# Side-chain replacements in a minibinder against a biotin ligase

The target is biotin--[acetyl-CoA-carboxylase] ligase from Pasteurellaceae.

Target sequence: MGIFRRISFERTFNPTVSLNGLSSVLGLATAEVLNEMGAEVKLKWPNDLLLFGRKLAGILVEIVNAKNGLLNFIVGIGINLSLPQENKIDQPWAELLETLPEIDRNDLAIQLVKKWYQYLTIFEQQGMHAFFQRWIKLDYFFGQEVNIISEKEIVCGIEQGIDEEGYLLVALNNGVLRKFNGGEVSLRKKE

Starting binder sequence: GIEELRELARIIIEFRREQGWEPERVIITEDGVLEVTFEKLEDGKLRRLIIRVDRSDPEDRRR

This is the structural model for those sequences.
Amino acid sequence: MGIFRRISFERTFNPTVSLNGLSSVLGLATAEVLNEMGAEVKLKWPNDLLLFGRKLAGILVEIVNAKNGLLNFIVGIGINLSLPQENKIDQPWAELLETLPEIDRNDLAIQLVKKWYQYLTIFEQQGMHAFFQRWIKLDYFFGQEVNIISEKEIVCGIEQGIDEEGYLLVALNNGVLRKFNGGEVSLRKKE
Amino acid sequence: GIEELRELARIIIEFRREQGWEPERVIITEDGVLEVTFEKLEDGKLRRLIIRVDRSDPEDRRR
Repeated sequence: MGIFRRISFERTFNPTVSLNGLSSVLGLATAEVLNEMGAEVKLKWPNDLLLFGRKLAGILVEIVNAKNGLLNFIVGIGINLSLPQENKIDQPWAELLETLPEIDRNDLAIQLVKKWYQYLTIFEQQGMHAFFQRWIKLDYFFGQEVNIISEKEIVCGIEQGIDEEGYLLVALNNGVLRKFNGGEVSLRKKE
Repeated sequence: GIEELRELARIIIEFRREQGWEPERVIITEDGVLEVTFEKLEDGKLRRLIIRVDRSDPEDRRR
């Protein structure tokens, strides 16, 4: 059984660049590659890829340090690729071979590396602004009722995608639009 | 296998060199890890790019 456990880049940006939204951008890049190959991948803010509503992949960003006037960080993705024949359908995660059983693992890696490089280059220059509208088109929970869970509260409302800086937008019952940053909050389907 | 990872490395290196990155180090492990380290001088700063593709079997990594 062959599986992509992880693809990662260690890269540097100018130190003034905010990394906010970076995991969402790389999620978009990955979803676009997979969907061009015939999958039906959707996105869950801020860093999950879903197939049929179940987690297919996750993206992590880790700041390493600042050296020589540059911001050094690692970005990585773990993709659930293989589907053992004896495994069942009731698992809480999706596997890519459910929809792309003939995929060539090297071709996938090449396409991801190419797309990630392109999008990281654009992100350094333009931030989330270059990407957020396309992200919203793939937003699994767009228009759905969700709970936003933190240690201090649970906020319920209608998920409205992300703004041009990558913040999650939730419309509350009283008509107020609230914004959330990733980190200490979780998004969950209501019920 | 190792030969699949060597082919992947060659393609990644070729594509990155077209963008001005020079390979500094290539590591391929028996358990399915490819790591390529690149360097590029850009605007007077030495930039580093490391691309790692891990195709190792989880069962093997426990050993």

All structures and binding effects described here are predicted by computation, not measured in a lab.

## 1. Glu7Asp, Leu8Asn and Arg55His

The starting binder is the first baseline. In its first helix, Glu7 grazes the target's Asn106, and Leu8 rests on Ala109 and Ile110. Its loop residue Arg55 hydrogen-bonds to Asn106 and lies against the similarly charged Arg105.

Replacing all three is predicted to be strongly deleterious, and the mutant has no reliable binding pose. Putting polar asparagine on a hydrophobic patch is a plausible cause, but the replacements cannot be judged separately.

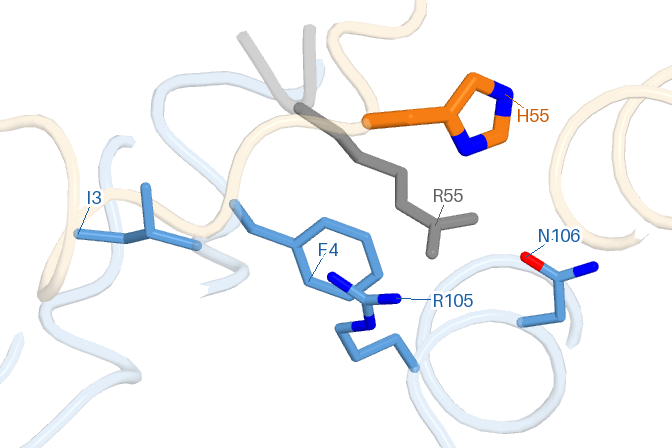
Arg55His, overlaid on the earlier design's pose near target Arg105 and Asn106, with the old side chain gray, the new one orange and target residues blue. These views use one predicted model apiece and draw its polar contacts as dashes; the text counts only contacts that most of the models share.

## 2. Lys45Phe

Lys45, on the binder's third strand, leans on Leu70 in a target loop. Phenylalanine here is predicted to be neutral, so lysine stays. The ring also meets Leu70, suggesting that it offers little beyond what lysine's carbon chain already supplies.

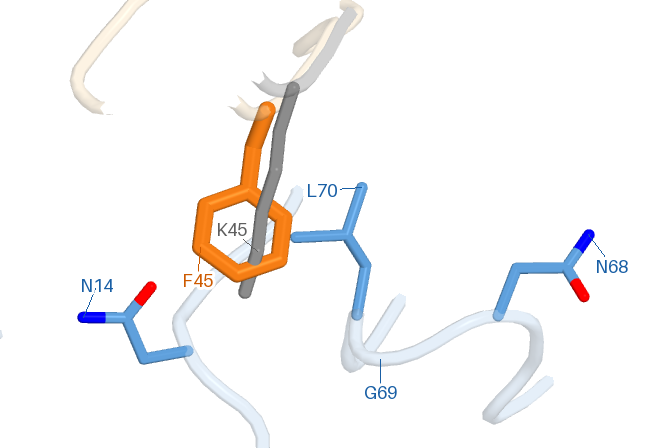
Lys45Phe beside target Asn68, Gly69 and Leu70.

## 3. Ile11Met

In the binder's first helix, Ile11 sits against the target's helical Ile110. The change to methionine is predicted to be beneficial, and this mutant becomes the baseline.

Met11 keeps the Ile110 contact while its surroundings adjust. The binder's Phe15 gains the target's Val113 and Tyr117, Leu8 trades Ile110 for Asn106, and Arg55 lets go of Arg105 and Asn106. A flexible, unbranched side chain may let the two helices settle together more comfortably.

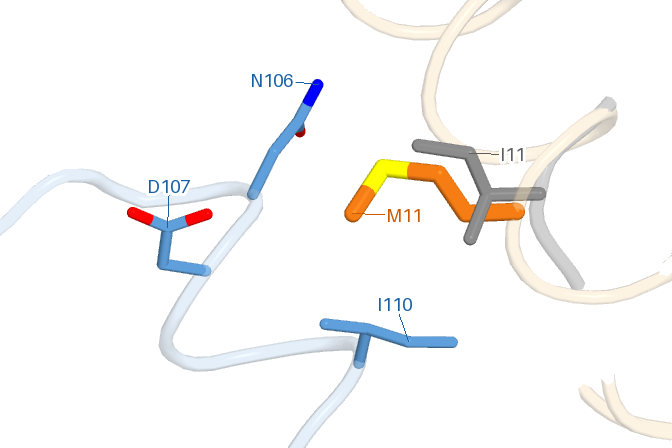
Ile11Met with target Asn106, Asp107 and Ile110.

## 4. Ile51Phe

Ile51 points from the binder's third strand toward the target's Phe9 and Val113. Phenylalanine in its place is predicted to be deleterious and is not kept.

The ring still touches Val113 but exchanges Phe9 for Ile7. Some contacts appear elsewhere, while the binder's Trp21 and Lys45 lose hydrogen bonds to the target's Tyr117 and Gly69 backbone, respectively. The ring may be too bulky for this space between strand and helix.

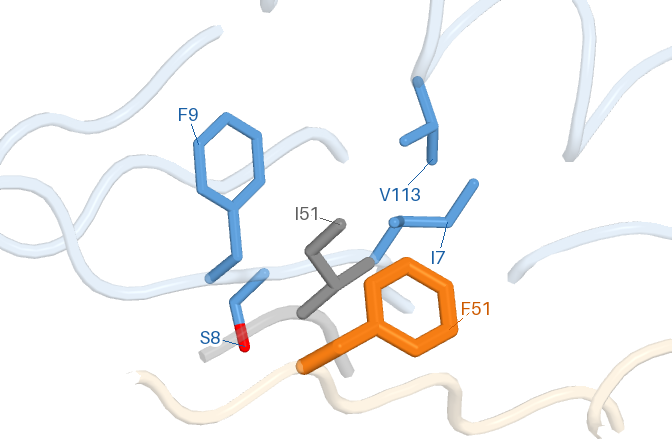
Ile51Phe among target Ile7, Phe9 and Val113.

## 5. Met11Trp, Lys45Asn and Val53Glu

The baseline's Met11 contacts the target's Ile110, and Lys45 touches Leu70 and hydrogen-bonds to the Gly69 backbone. Val53, on the third strand, lies against the target's Arg5 and Ile7.

The predicted effect of the combination is severely deleterious: no convincing complex emerges, and the baseline stands. Tryptophan could crowd the helices, or glutamate could bury a charge beside Ile7, but neither is tested alone.

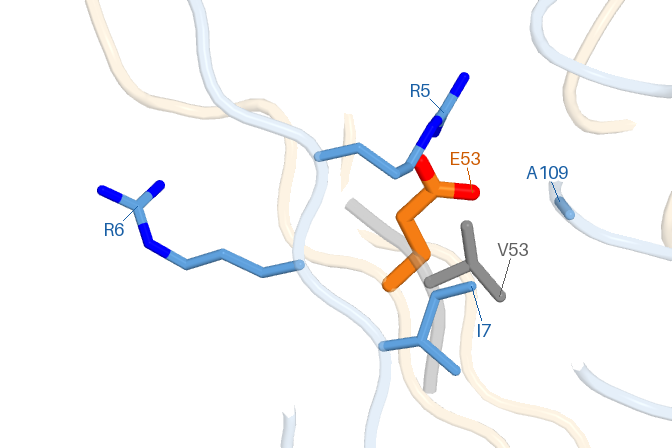
Val53Glu, overlaid on the earlier design's pose near target Arg5, Ile7 and Ala109.

## 6. Arg55Tyr

In the current baseline, the loop residue Arg55 only brushes the target's Arg5. Tyrosine is predicted to be beneficial and is carried forward.

Tyr55 lies against the target's Arg105 and hydrogen-bonds to the backbone of Arg105 and Asn106, as well as to the Asn106 side chain. The gain comes despite the loss of the binder's Trp21 hydrogen bond to Tyr117. These new contacts may help, as may removing a positive charge from an arginine-rich corner of the target.

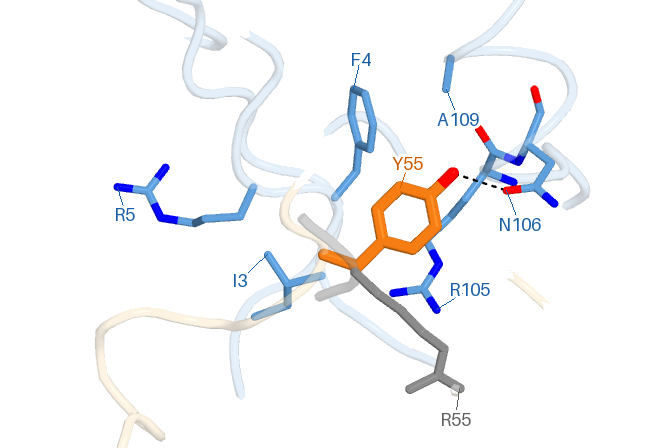
Arg55Tyr near target Arg5, Arg105 and Asn106.

## 7. Arg48Thr

Arg48, on the binder's third strand, makes only glancing contact with the target's Glu10, Arg11 and Thr12. Threonine is predicted to be neutral, leaving the baseline unchanged. Its backbone hydrogen-bonds with the target's Thr12, but this extra strand pairing brings no evident advantage.

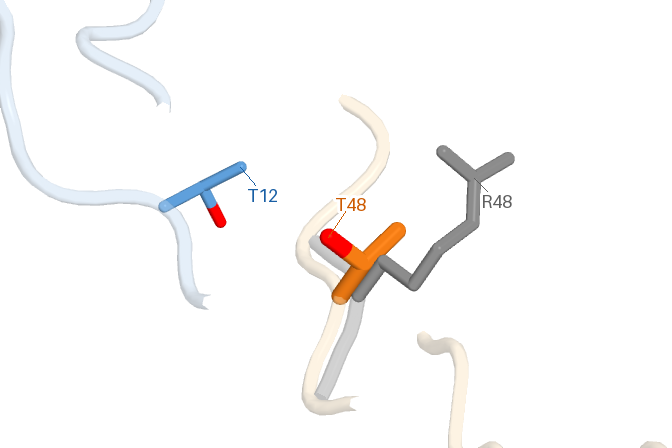
Arg48Thr next to target Thr12.

## 8. Ile50Leu

The binder's Ile50 pairs backbone to backbone with the target's Glu10 and also rests against it. Moving to leucine is predicted to be deleterious, so isoleucine remains.

Leu50 preserves both interactions. Elsewhere, the binder's Met11 loses Asn106 and Trp21 regains its hydrogen bond to Tyr117, so the contacts offer no clear explanation. One possibility is that isoleucine, which branches close to the backbone, better supports a strand.

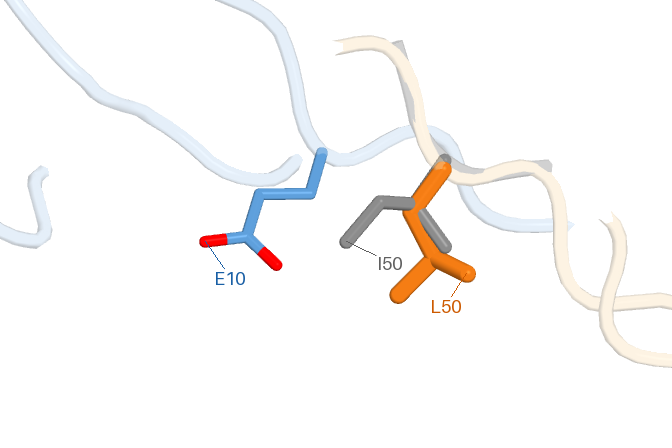
Ile50Leu opposite target Glu10.

## 9. Arg16Leu, Gln19Asn and Arg48Thr

Arg16 and Gln19, in the binder's first helix, both touch the target's Tyr117, with Arg16 also hydrogen-bonding to it. Arg48 still skims the target strand from Glu10 to Thr12.

Together, the replacements are predicted to be beneficial, and all three enter the baseline. Leu16 and Asn19 stay against Tyr117, while Thr48 now touches and hydrogen-bonds to the target's Lys67. The binder's Leu8 and Ile12 pick up Ile110 and Val113, respectively, and Trp21 again hydrogen-bonds to Tyr117, although Phe15 loses Val113.

Better seating of the helix may be responsible. Arg48Thr alone was neutral, so the gain probably involves the helix replacements, but no single one can be credited.

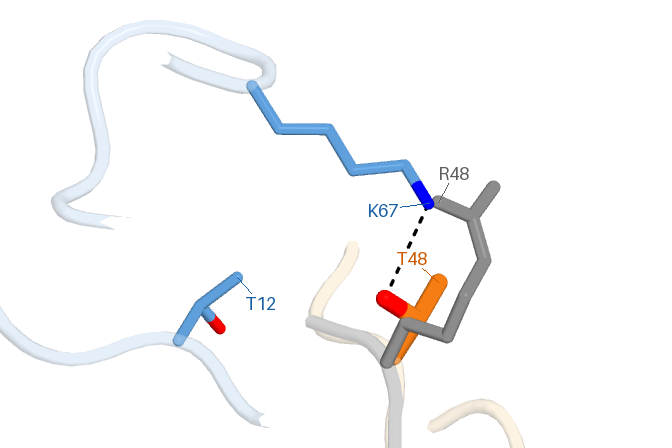
Arg48Thr with target Thr12 and Lys67.

## 10. Lys45Leu

The binder's Lys45 still rests on the target's Leu70. A neutral effect is predicted for leucine, and it is not adopted. Leu45 only grazes Asn68 and Leu70, while the binder's Arg47 takes up contact with Leu70. As with phenylalanine, extra hydrophobicity seems to earn nothing here.

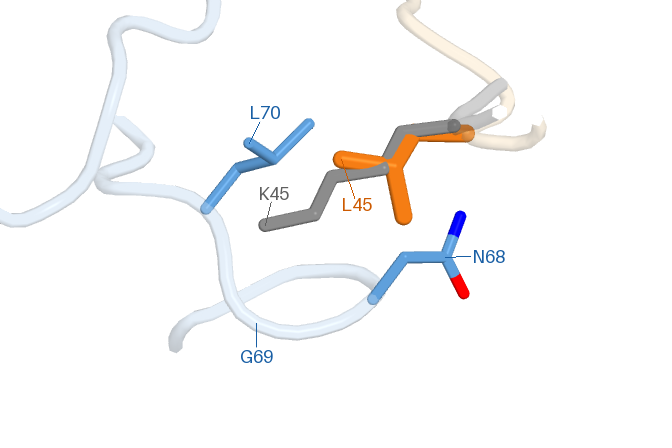
Lys45Leu beside target Asn68, Gly69 and Leu70.

## 11. Thr48Trp

Thr48 on the binder strand touches and hydrogen-bonds to the target's Lys67. Despite its much greater size, tryptophan is predicted to be neutral, and threonine is retained.

The ring makes only light contact with Lys67 and the target strand, and the binder's Leu46 loses its backbone hydrogen bond to Asn68. The position appears to have room to spare, and the Lys67 hydrogen bond looks dispensable.

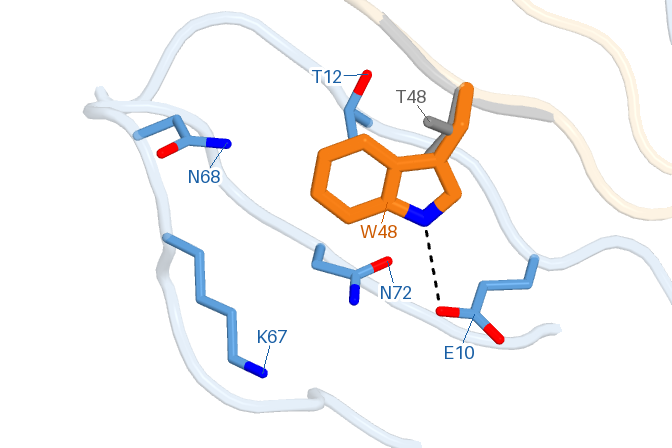
Thr48Trp near target Glu10, Thr12 and Lys67.

## 12. Glu4Arg

Early in the binder's first helix, Glu4 forms a salt bridge with the target's Arg105 and a backbone hydrogen bond with Asn106, while sitting near the negatively charged Asp104.

Reversing the charge is predicted to be neutral, so Glu4 stays. Arg4 forms a salt bridge with Asp104 instead, keeps the backbone hydrogen bond and rests against Asn106. The target offers both charges here, which probably makes this an even trade.

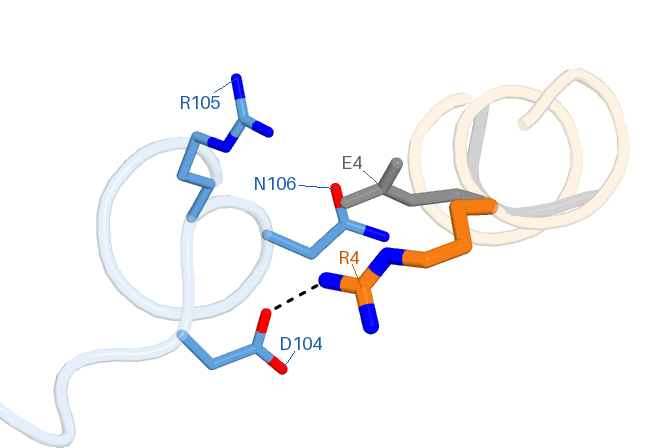
Glu4Arg with target Asp104, Arg105 and Asn106.

## 13. Asn19Gln, Val36Ile and Arg52Thr

The binder's Asn19 touches the target's Tyr117, and Arg52 pairs through its backbone with Ser8. Val36, on the binder's second strand, has no lasting contact with the target.

This mutant is predicted to be neutral and does not replace the baseline. Gln19 and Thr52 keep their predecessors' contacts and Ile36 stays clear of the target, although the binder's Leu8 loses Ile110. The tolerance at position 52 makes sense if its backbone does the work.

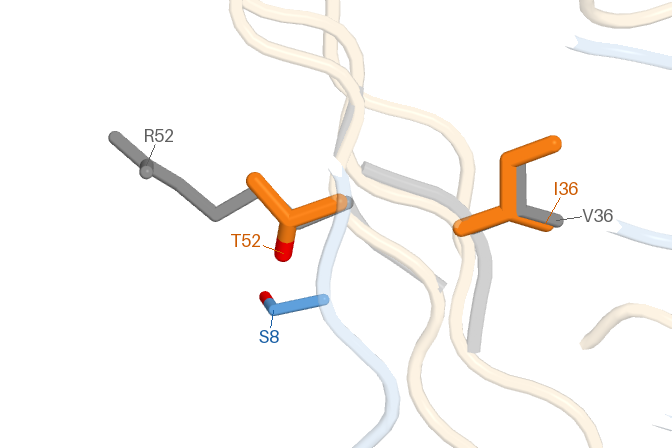
Arg52Thr and Val36Ile, with target Ser8.

## 14. Tyr55Asp

The binder's Tyr55 lies against the target's Arg105 and hydrogen-bonds to its backbone and to Asn106. The prediction for aspartate is neutral, and tyrosine is kept.

Asp55 forms salt bridges with the target's Arg5 and Arg105, while the binder's Glu4 loses its own bridge to Arg105. An aromatic ring is evidently not essential. Tyrosine and aspartate may be alternative ways to suit this positive patch, both avoiding the original arginine's like charge.

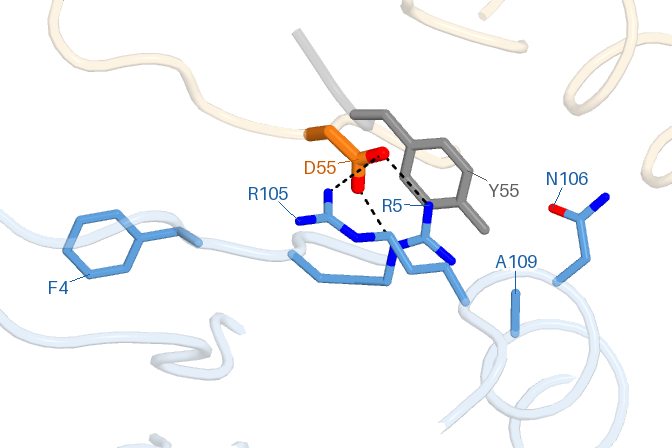
Tyr55Asp near target Arg5, Arg105 and Asn106.

## 15. Asp54Glu

At the end of the binder's third strand, Asp54 rests on the target's Arg6 and pairs with its backbone. Lengthening it to glutamate is predicted to be neutral, so the baseline holds. Glu54 makes backbone hydrogen bonds with Arg5 and Arg6, suggesting that strand pairing matters more here than side-chain reach.

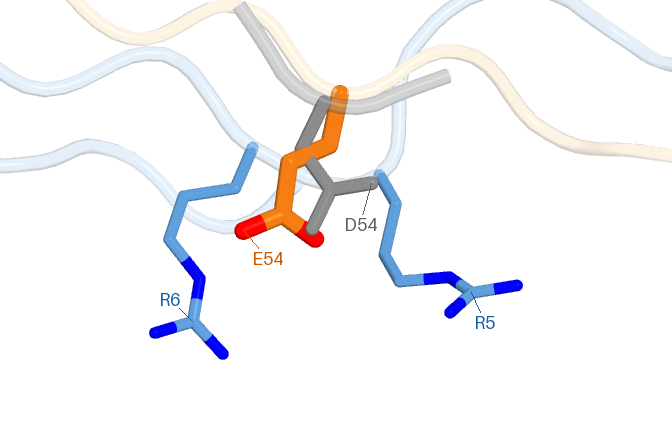
Asp54Glu alongside target Arg5 and Arg6.

## 16. Leu16Val

Leu16, in the binder's first helix, lies against the target's Tyr117. The smaller valine is predicted to be neutral and is not carried forward. Val16 has no persistent target contact, which implies that leucine's touch on Tyr117 contributes little by itself.

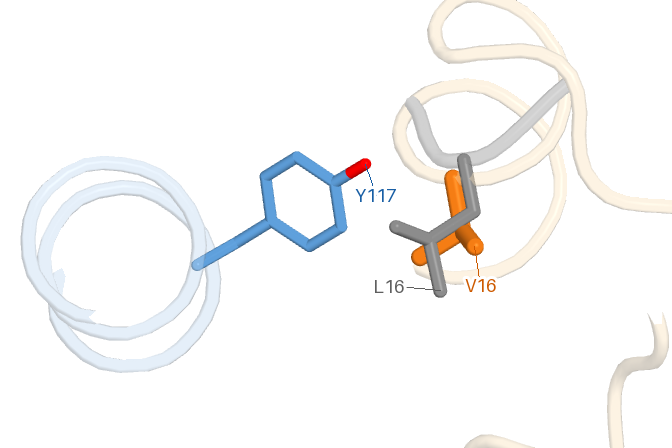
Leu16Val near target Tyr117.

## The final design

The best design is mutant 9, which carries Ile11Met, Arg16Leu, Gln19Asn, Arg48Thr and Arg55Tyr. It is predicted to be a large improvement on the start, with a confidently modelled interface.

Final binder sequence: GIEELRELARMIIEFLRENGWEPERVIITEDGVLEVTFEKLEDGKLRTLIIRVDYSDPEDRRR

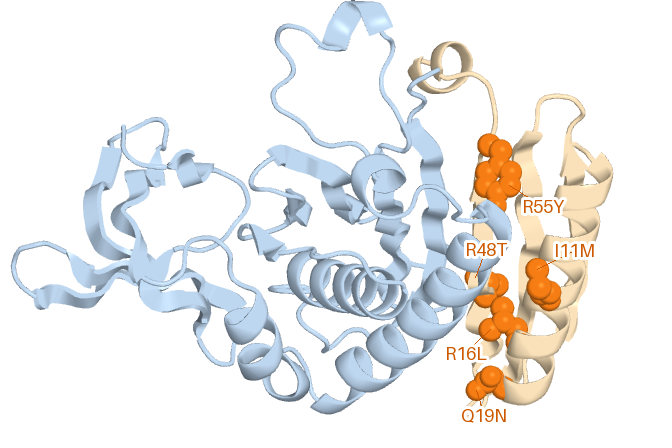
The final complex, with the target pale blue, the binder pale orange and side chains that differ from the start as orange spheres.

## What this target wants from a binder

The predictions favor a binder that pairs a strand with the target's strand and lays a helix along its helix. Binder positions 50, 52 and 54 supply backbone hydrogen bonds to Glu10, Ser8 and Arg6. Between them and just before, hydrophobic Leu49, Ile51 and Val53 cover the target's Phe9, Val113 and Ile7. Isoleucine is preferred to leucine at 50 and to phenylalanine at 51.

On the binder helix, Leu8, Met11, Ile12 and Phe15 form a hydrophobic face against the target's Asn106 to Tyr117 stretch, with methionine favored over isoleucine at 11. The binder's Trp21 hydrogen-bonds to Tyr117 and Arg47 forms a salt bridge with Glu124, though neither was varied. At 55, beside the target's arginines, the predictions favor tyrosine or aspartate over arginine.

Binder positions 4, 16, 45, 48 and 54 tolerate the single replacements tried. Extra bulk at 51 is best avoided. So, more tentatively, are polar or charged residues at 8 and 53 and tryptophan at 11, each seen only in a combination that lost its predicted pose.